# Fitting a minibinder to an acidic patch on a DUF934 protein

How does a small helical protein grip a surface where acidic side chains lie among nonpolar ones? Carboxylates are costly to pull out of water without a polar partner, while nonpolar groups gain from being covered. That is the problem posed by this site on a DUF934 domain-containing protein from Rhodobacterales.

Target: MTQIVTSAGFTPDKFADAPLVSLAEYQGTGALLMSLEDEISEVAGHFDTLNLIVVPFPKSADGRGFSIARSLRELGFSGYLRARGHVLVDQFRAALRCGFDDVEISGEQAQRNPEAQWRAVPFDQSYQTRITNRDARP

Starting minibinder, 93 residues: MEKISPEKFRKLIKRAVEEGKRGEKKESPEKAMKSVENSMRSLLGGKPTLKLAIFLFGEMGKRLSSLTPEQKKRFFELYEKLVEKLAEKFENQ

The two are predicted to dock like this:
Amino acid sequence: MTQIVTSAGFTPDKFADAPLVSLAEYQGTGALLMSLEDEISEVAGHFDTLNLIVVPFPKSADGRGFSIARSLRELGFSGYLRARGHVLVDQFRAALRCGFDDVEISGEQAQRNPEAQWRAVPFDQSYQTRITNRDARP
Amino acid sequence: MEKISPEKFRKLIKRAVEEGKRGEKKESPEKAMKSVENSMRSLLGGKPTLKLAIFLFGEMGKRLSSLTPEQKKRFFELYEKLVEKLAEKFENQ
């Protein structure tokens, strides 16, 4: 089972029942599981219907997911944005700053990095980041 | 939406399409036209920002060389109607 991490700590997955489909299979409903090779222009052509985009993090050092999130937000995606995979506790802040709303980690990682470690990220920086990023959205 | 005059909007979109053509993207005609149709649907049915509209029209411009002559004709017919409708939406914001 995976664990959802937000600025408020570990939370239930409010999208637990949402089917995830690839860009090639997306037909105007449901949630998108992106490939890192997906073209942003093709995703942006679905902004009118997408409520959730999940960006994969196959490696903790993989910055492509952060760049994708920034691009999606810059183009005006206002739906929910999730980072799934190998996101380190030290990367949690960067993920939020790039525009992610939460991070989905494995149960194994949640055992190694329990909620207290994720909550140790400075709350005042999280609050300021949330306000600043929301004000900058189109 | 940001408010902008219809004349300024039409100029911005025409420029975005022309700049897109210079960035040519090769695809099959079927894939290119599907991408164009998705972008037009999103712009018509959603609440796009001006930035998103400029971006998507630019991306459609990149694909024009991949369309068949019949698809290009349909593109420009739909383009004229879509730009007129969007200009009204952005004027009334």

However plausible, the structures and binding effects here are computed, not measured. Each variant is made from the running best, initially the starting design.

## p.Ser42Tyr + p.Gly46Val

Computed against the running best, this pair is strongly negative for binding. The binder's Ser42, in helix 2, rests against target Gly45, and its loop residue Gly46 grazes target Asp48. The variant has no reliable docked structure. Tyrosine may crowd the interface, or valine may strain the loop.

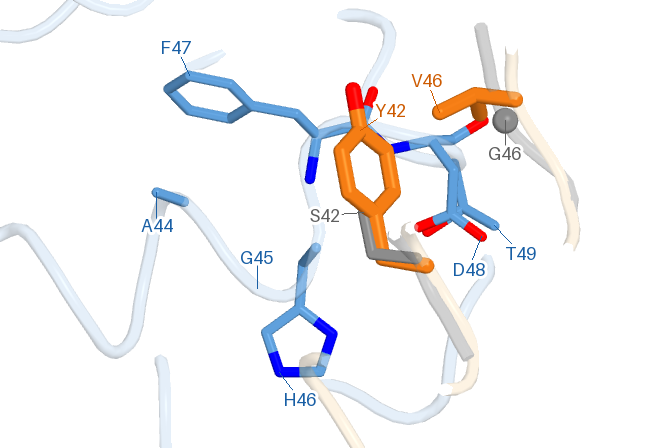
The p.Ser42Tyr + p.Gly46Val variant overlaid on the earlier pose near target Gly45 and Asp48, with old side chains gray, new ones orange and target residues blue. Throughout, dashed lines are the polar contacts of just the one model drawn; some don't hold up in repeat predictions, and the text doesn't count them.

## p.Leu52Asn

Judged against the running best, p.Leu52Asn confers greatly diminished predicted binding. Leu52, in binder helix 3, lies against target Phe47. Asparagine is similar in size but polar, probably a poor partner for that ring, and no convincing complex emerges.

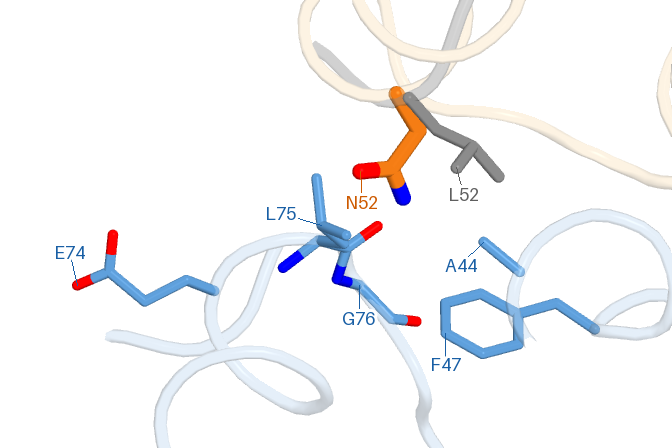
The p.Leu52Asn variant on the earlier pose, beside target Phe47 and Leu75.

## p.Ser35Phe + p.Arg41Lys

These two helix 2 mutations are expected to improve binding. Binder position 35 trades a hydrogen bond to target Glu42 for a ring lying across target Ser41 and Glu42. The binder's Arg41 has hydrogen bonds to the target's Gly45 backbone and His46, plus a salt bridge to Asp48, whereas lysine only brushes Asp48. Binder Glu59 also loses its hydrogen bond to target Ser41.

The new packing may outweigh these polar losses. Both mutations enter the running best.

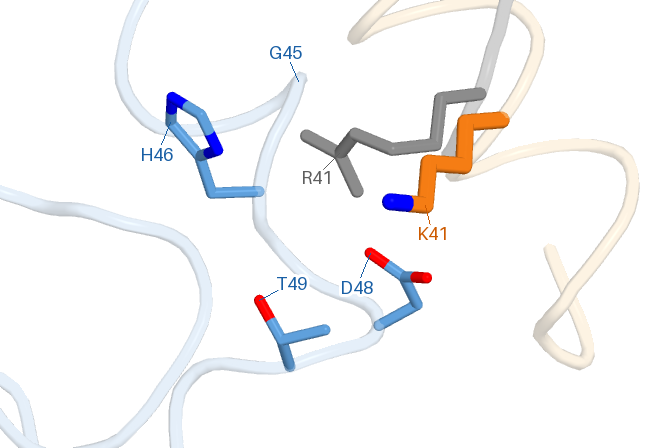
The p.Arg41Lys mutation near target Gly45, His46 and Asp48.

## p.Leu52Ser

Think of p.Leu52Ser as a major downgrade to modelled binding. The binder's leucine now touches both Phe47 and Leu75 of the target. With small, polar serine, the binder cannot be placed reliably, again suggesting that this patch needs nonpolar cover.

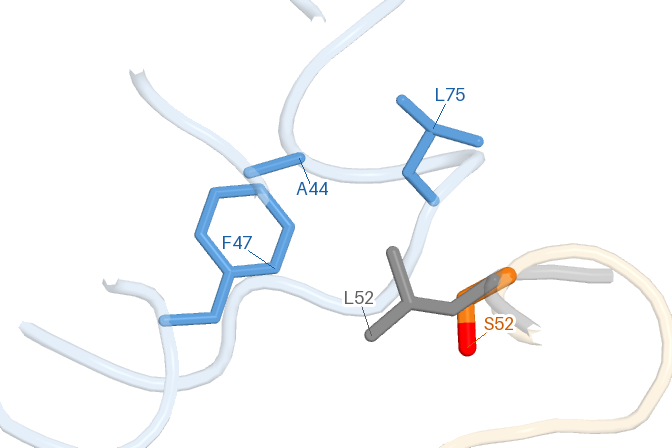
The p.Leu52Ser variant on the earlier pose, with target Ala44, Phe47 and Leu75.

## p.Gly45Asn + p.Glu59Asp

The computed verdict on this pair is that it seems to help binding. Binder position 45, in helix 2, goes from no lasting contact to a light touch on target Asp48. In helix 3, the shorter Asp59 stays against target Ser41 and adds a hydrogen bond to it, despite sitting near the like charge of target Glu39.

Elsewhere, binder Ser42 gains a hydrogen bond to the target's Asp48 backbone, binder Phe55 reaches target Ile40, and binder Leu52 leaves target Leu75. Neither mutation can claim the gain alone, and both are carried forward.

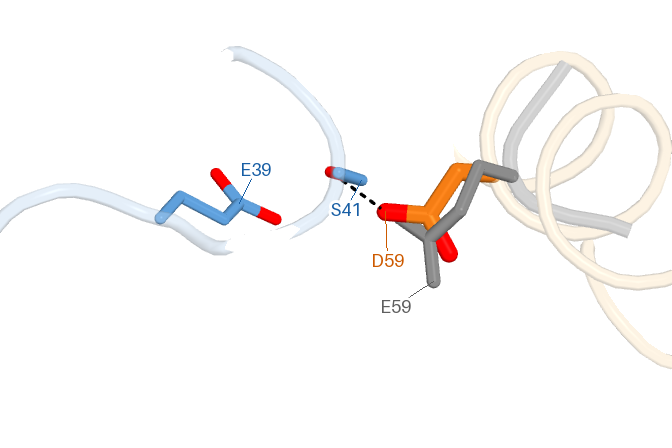
The p.Glu59Asp mutation beside target Glu39 and Ser41.

## p.Phe35Arg + p.Asp59Asn

This variant shows far poorer predicted binding. The binder's Phe35 and Asp59 both meet target Ser41, and replacing them leaves no trustworthy complex. Adding positive charge and removing negative charge looks sensible beside two target glutamates, but local fit may matter more.

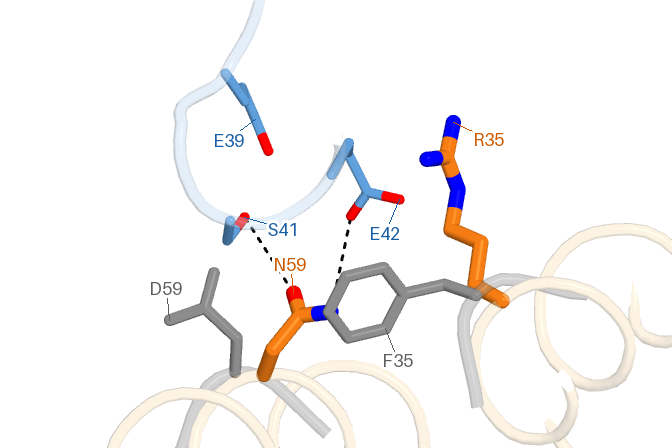
The p.Phe35Arg + p.Asp59Asn mutations with target Glu39, Ser41 and Glu42.

## p.Phe35Tyr

Computed against the running best, p.Phe35Tyr is sharply negative for binding. It adds just a hydroxyl to the ring covering target Ser41 and Glu42, yet the docking becomes uncertain. Perhaps the spot tolerates polar groups poorly, though the contacts do not explain so large a loss.

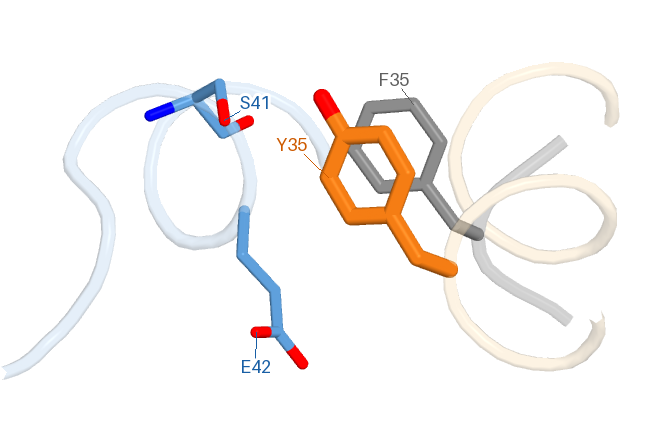
The p.Phe35Tyr mutation next to target Ser41 and Glu42.

## p.Leu56Val

Relative to the running best, p.Leu56Val confers much weaker modelled binding. Binder Leu56, in helix 3, covers target Ala44 and Gly45, while the valine variant finds no dependable placement. Valine is still nonpolar, but it may be too short to reach these small residues, and it is less comfortable in a helix.

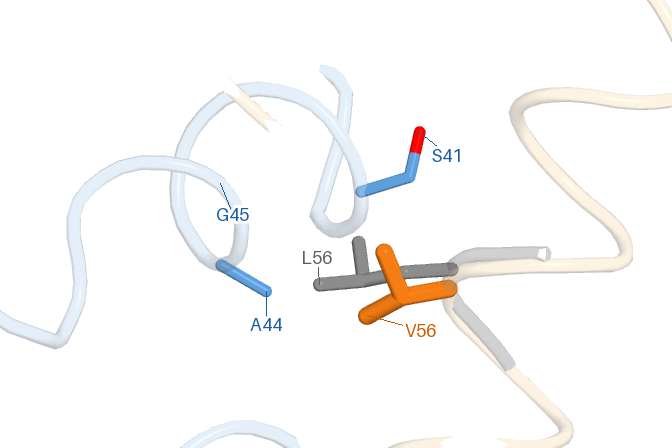
The p.Leu56Val variant on the earlier pose, facing target Ser41, Ala44 and Gly45.

## p.Ser42Trp + p.Arg63Asn

This pair is expected to weaken binding severely. Binder Ser42 nestles against target Gly45 and hydrogen-bonds to target Asp48, while Arg63, in binder helix 3, forms salt bridges with target Glu39 and Glu42. The variant's arrangement is unresolved. Tryptophan's bulk, the lost charge or both could be responsible.

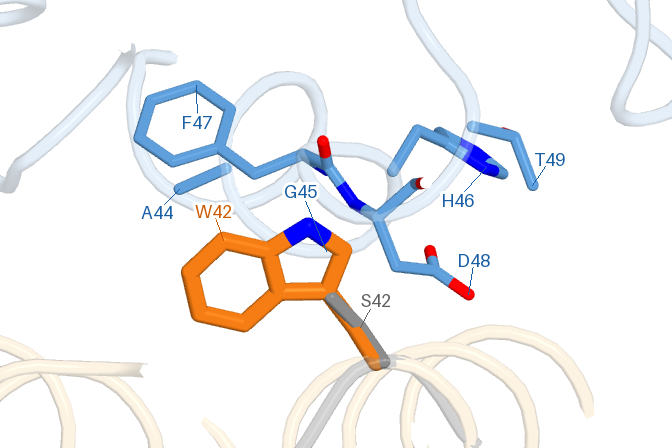
The p.Ser42Trp mutation overlaid on the earlier pose, near target Gly45, Phe47 and Asp48.

## p.Lys25Glu + p.Ser39His

Think of these mutations as a steep downgrade to predicted binding. The binder's loop residue Lys25 pairs with target Glu39, and its Ser39, in helix 2, skims target Gly45. No credible complex remains. Charge reversal plausibly turns attraction into repulsion, although histidine could also crowd the interface.

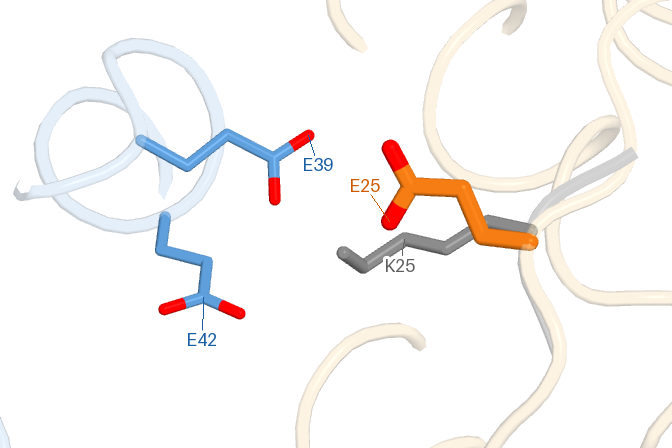
The p.Lys25Glu mutation on the earlier pose, with target Glu39 and Glu42.

## p.Ser42Ala + p.Leu56Phe

The prediction here is that the pair seems to hurt binding badly. Alanine removes the binder hydroxyl that bonds to target Asp48, and phenylalanine puts a broad ring where leucine meets target Ala44 and Gly45. Either could spoil the fit, and there is no reliable new structure to consult.

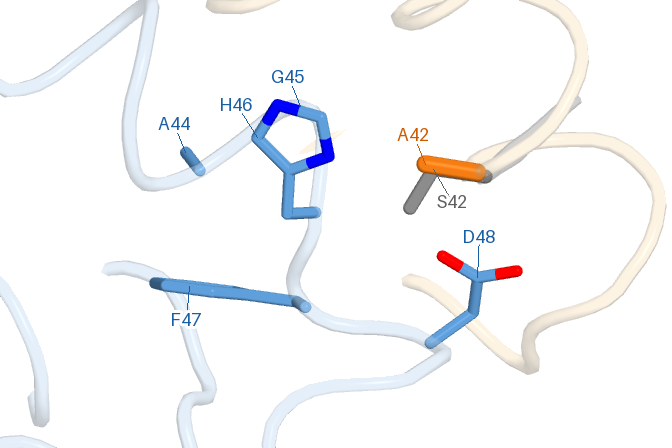
The p.Ser42Ala mutation on the earlier pose, beside target Gly45 and Asp48.

## p.Lys51Arg + p.Leu52His

This variant shows much poorer computed binding. In binder helix 3, Lys51 lightly touches target Glu74 and Leu75, and Leu52 meets target Phe47. The new contacts are uncertain. Since arginine preserves the charge, the more polar histidine is the likelier cause, in line with the other Leu52 replacements.

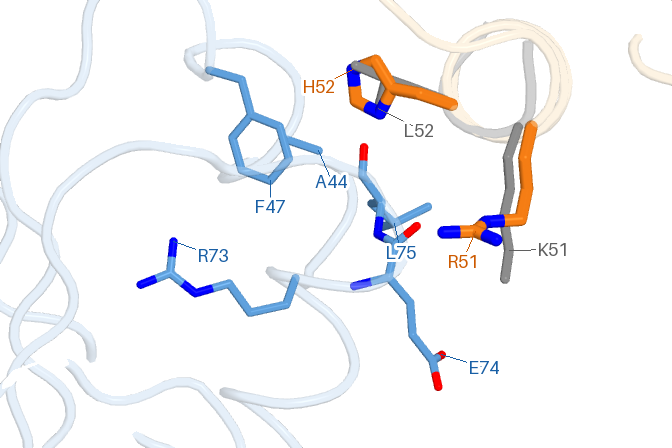
The p.Lys51Arg + p.Leu52His variant on the earlier pose, near target Phe47, Glu74 and Leu75.

## p.Lys51Gly

Against the running best, the computed effect of p.Lys51Gly is heavily negative for binding. The variant has no settled position on the target, which lysine's faint contacts with target Glu74 and Leu75 do not explain. Flexible glycine may destabilize helix 3 right beside the binder's Leu52.

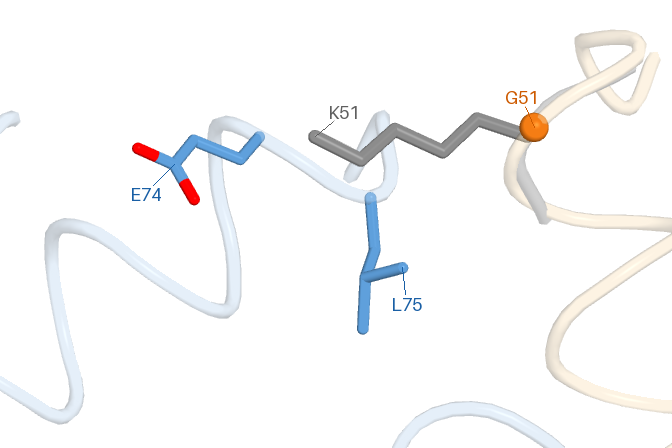
The p.Lys51Gly variant on the earlier pose, with target Glu74 and Leu75.

## p.Lys41Arg

Judged against the running best, p.Lys41Arg confers improved predicted binding. Where lysine only grazes target Asp48, arginine restores the salt bridge and the hydrogen bonds to the target's Gly45 backbone and His46. Its broad guanidinium group can serve several partners at once, which probably explains the advantage.

This variant becomes the running best. It also suggests that p.Ser35Phe earlier succeeded in spite of the accompanying lysine.

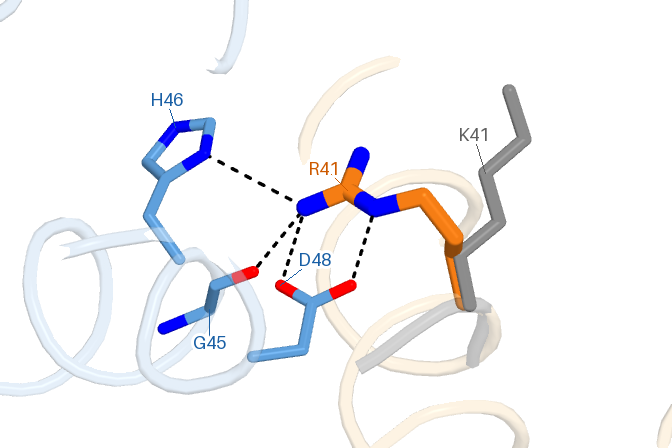
The p.Lys41Arg mutation with target Gly45, His46 and Asp48.

## p.Lys25Arg + p.Ser42Arg

These mutations are expected to weaken binding greatly. Binder position 25 keeps the charge that pairs with target Glu39, but position 42 acquires a long side chain where serine fits against target Gly45 and Asp48. No dependable complex results. Crowding is a reasonable guess, though neither mutation is tested alone.

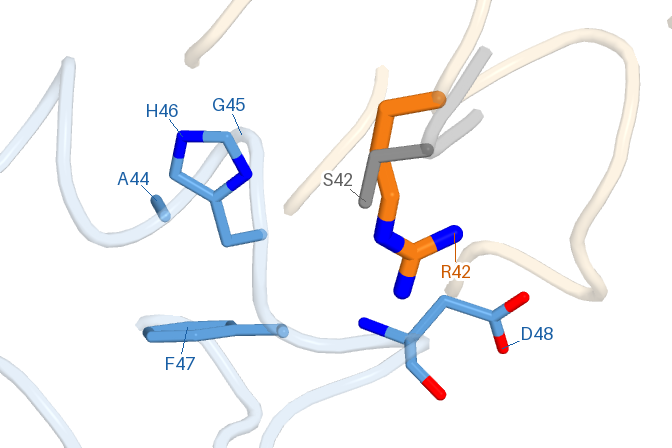
The p.Ser42Arg mutation near target Gly45, Phe47 and Asp48.

## p.Leu56His + p.Arg63Gln

Think of this pair as a large downgrade to modelled binding. The binder moves to a different pose, in which His56 hydrogen-bonds to the target's Gly30 backbone, replacing leucine's contacts with target Ser41 and Ala44. Binder Gln63 has no lasting partner, whereas arginine bridges target Glu39 and Glu42. Losing both anchors may be what lets the binder shift.

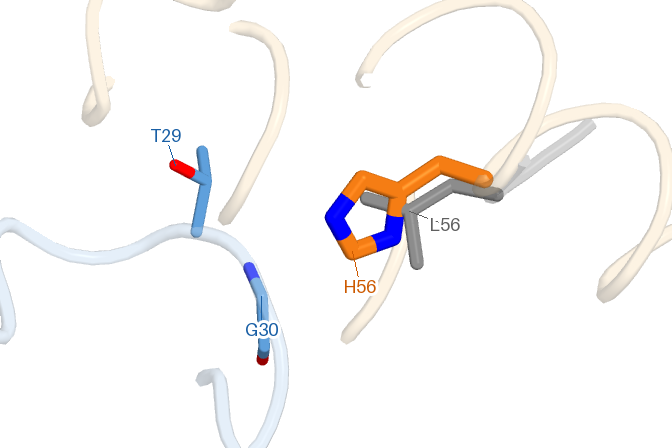
The p.Leu56His mutation near target Thr29 and Gly30, with the old binder overlaid on the new pose.

## p.Ser42Phe + p.Leu52Ser

The computed verdict is that this pair seems to hurt binding considerably. Binder Phe42 contacts target Gly45 and Phe47 but lacks serine's hydrogen bond to the Asp48 backbone. Binder Ser52 gives up target Phe47 to touch target Leu75 and bond to its backbone.

Binder Lys51 gains a salt bridge to target Glu74, and binder Arg41 leans on target Asp48 while losing its bond to His46. Apparently the new contacts are worth less than those they replace.

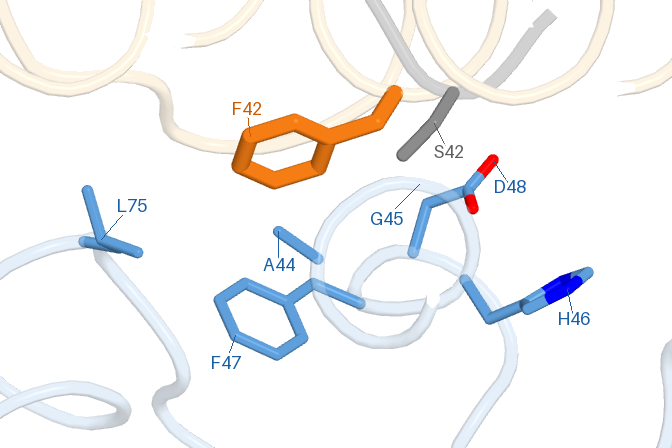
The p.Ser42Phe mutation among target Gly45, Phe47, Asp48 and Leu75.

## p.Leu52Asn + p.Asp59Ala

This variant shows far poorer predicted binding. It removes the binder's leucine from target Phe47 and its aspartate from target Ser41, and cannot be docked convincingly. Because p.Leu52Asn is already damaging alone, this says little about alanine at position 59.

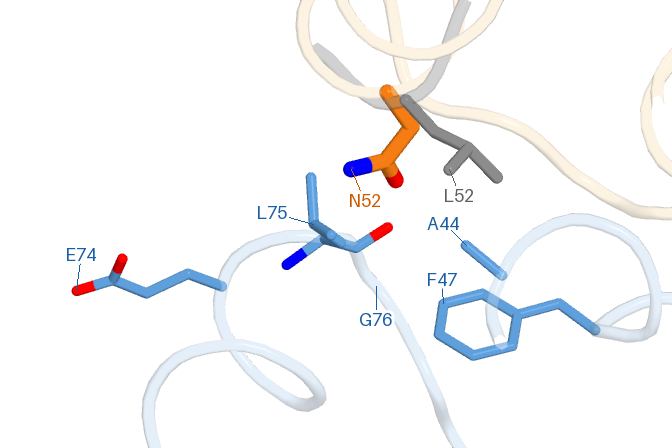
The p.Leu52Asn mutation on the earlier pose, with target Ala44, Phe47 and Leu75.

## The resulting design

The overall best carries p.Ser35Phe + p.Gly45Asn + p.Glu59Asp, with the original Arg41 restored. It is predicted to bind far better than the start.

Final sequence: MEKISPEKFRKLIKRAVEEGKRGEKKESPEKAMKFVENSMRSLLNGKPTLKLAIFLFGDMGKRLSSLTPEQKKRFFELYEKLVEKLAEKFENQ

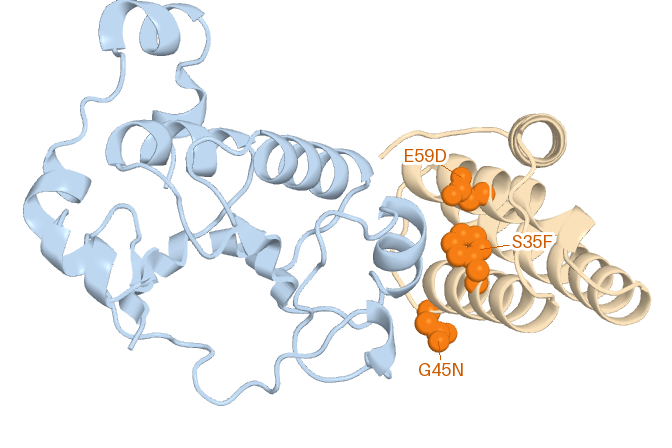
The whole final complex, with the target pale blue, the binder pale orange and the side chains that differ from the start as orange spheres.

## What this target wants from a binder

The predictions favor a nonpolar center. Binder Leu52 covers target Phe47, binder Leu56 covers target Ser41 and Ala44, and binder Phe35 lies across target Ser41 and Glu42. The binder's Phe55, never varied, adds contacts with target Ile40, Ser41 and Leu75.

Around that center, they favor well-placed polar groups, most clearly arginine over lysine at binder position 41, facing target Gly45, His46 and Asp48. The best design also uses short hydrogen-bonding side chains, binder Ser42 for target Asp48 and binder Asp59 for target Ser41. Its Lys25 and Arg63 offer positive charge to target Glu39, with Arg63 also reaching target Glu42. Evidence for these four positions, and for binder Asn45, comes only from paired mutations.

On the binder, the predictions argue against polar residues at 52, valine at 56, tyrosine at 35 and glycine at 51. Every variant replacing Ser42 or Arg63 also fares much worse. Even on this acidic surface, positive charge appears to help only where the side chain also fits.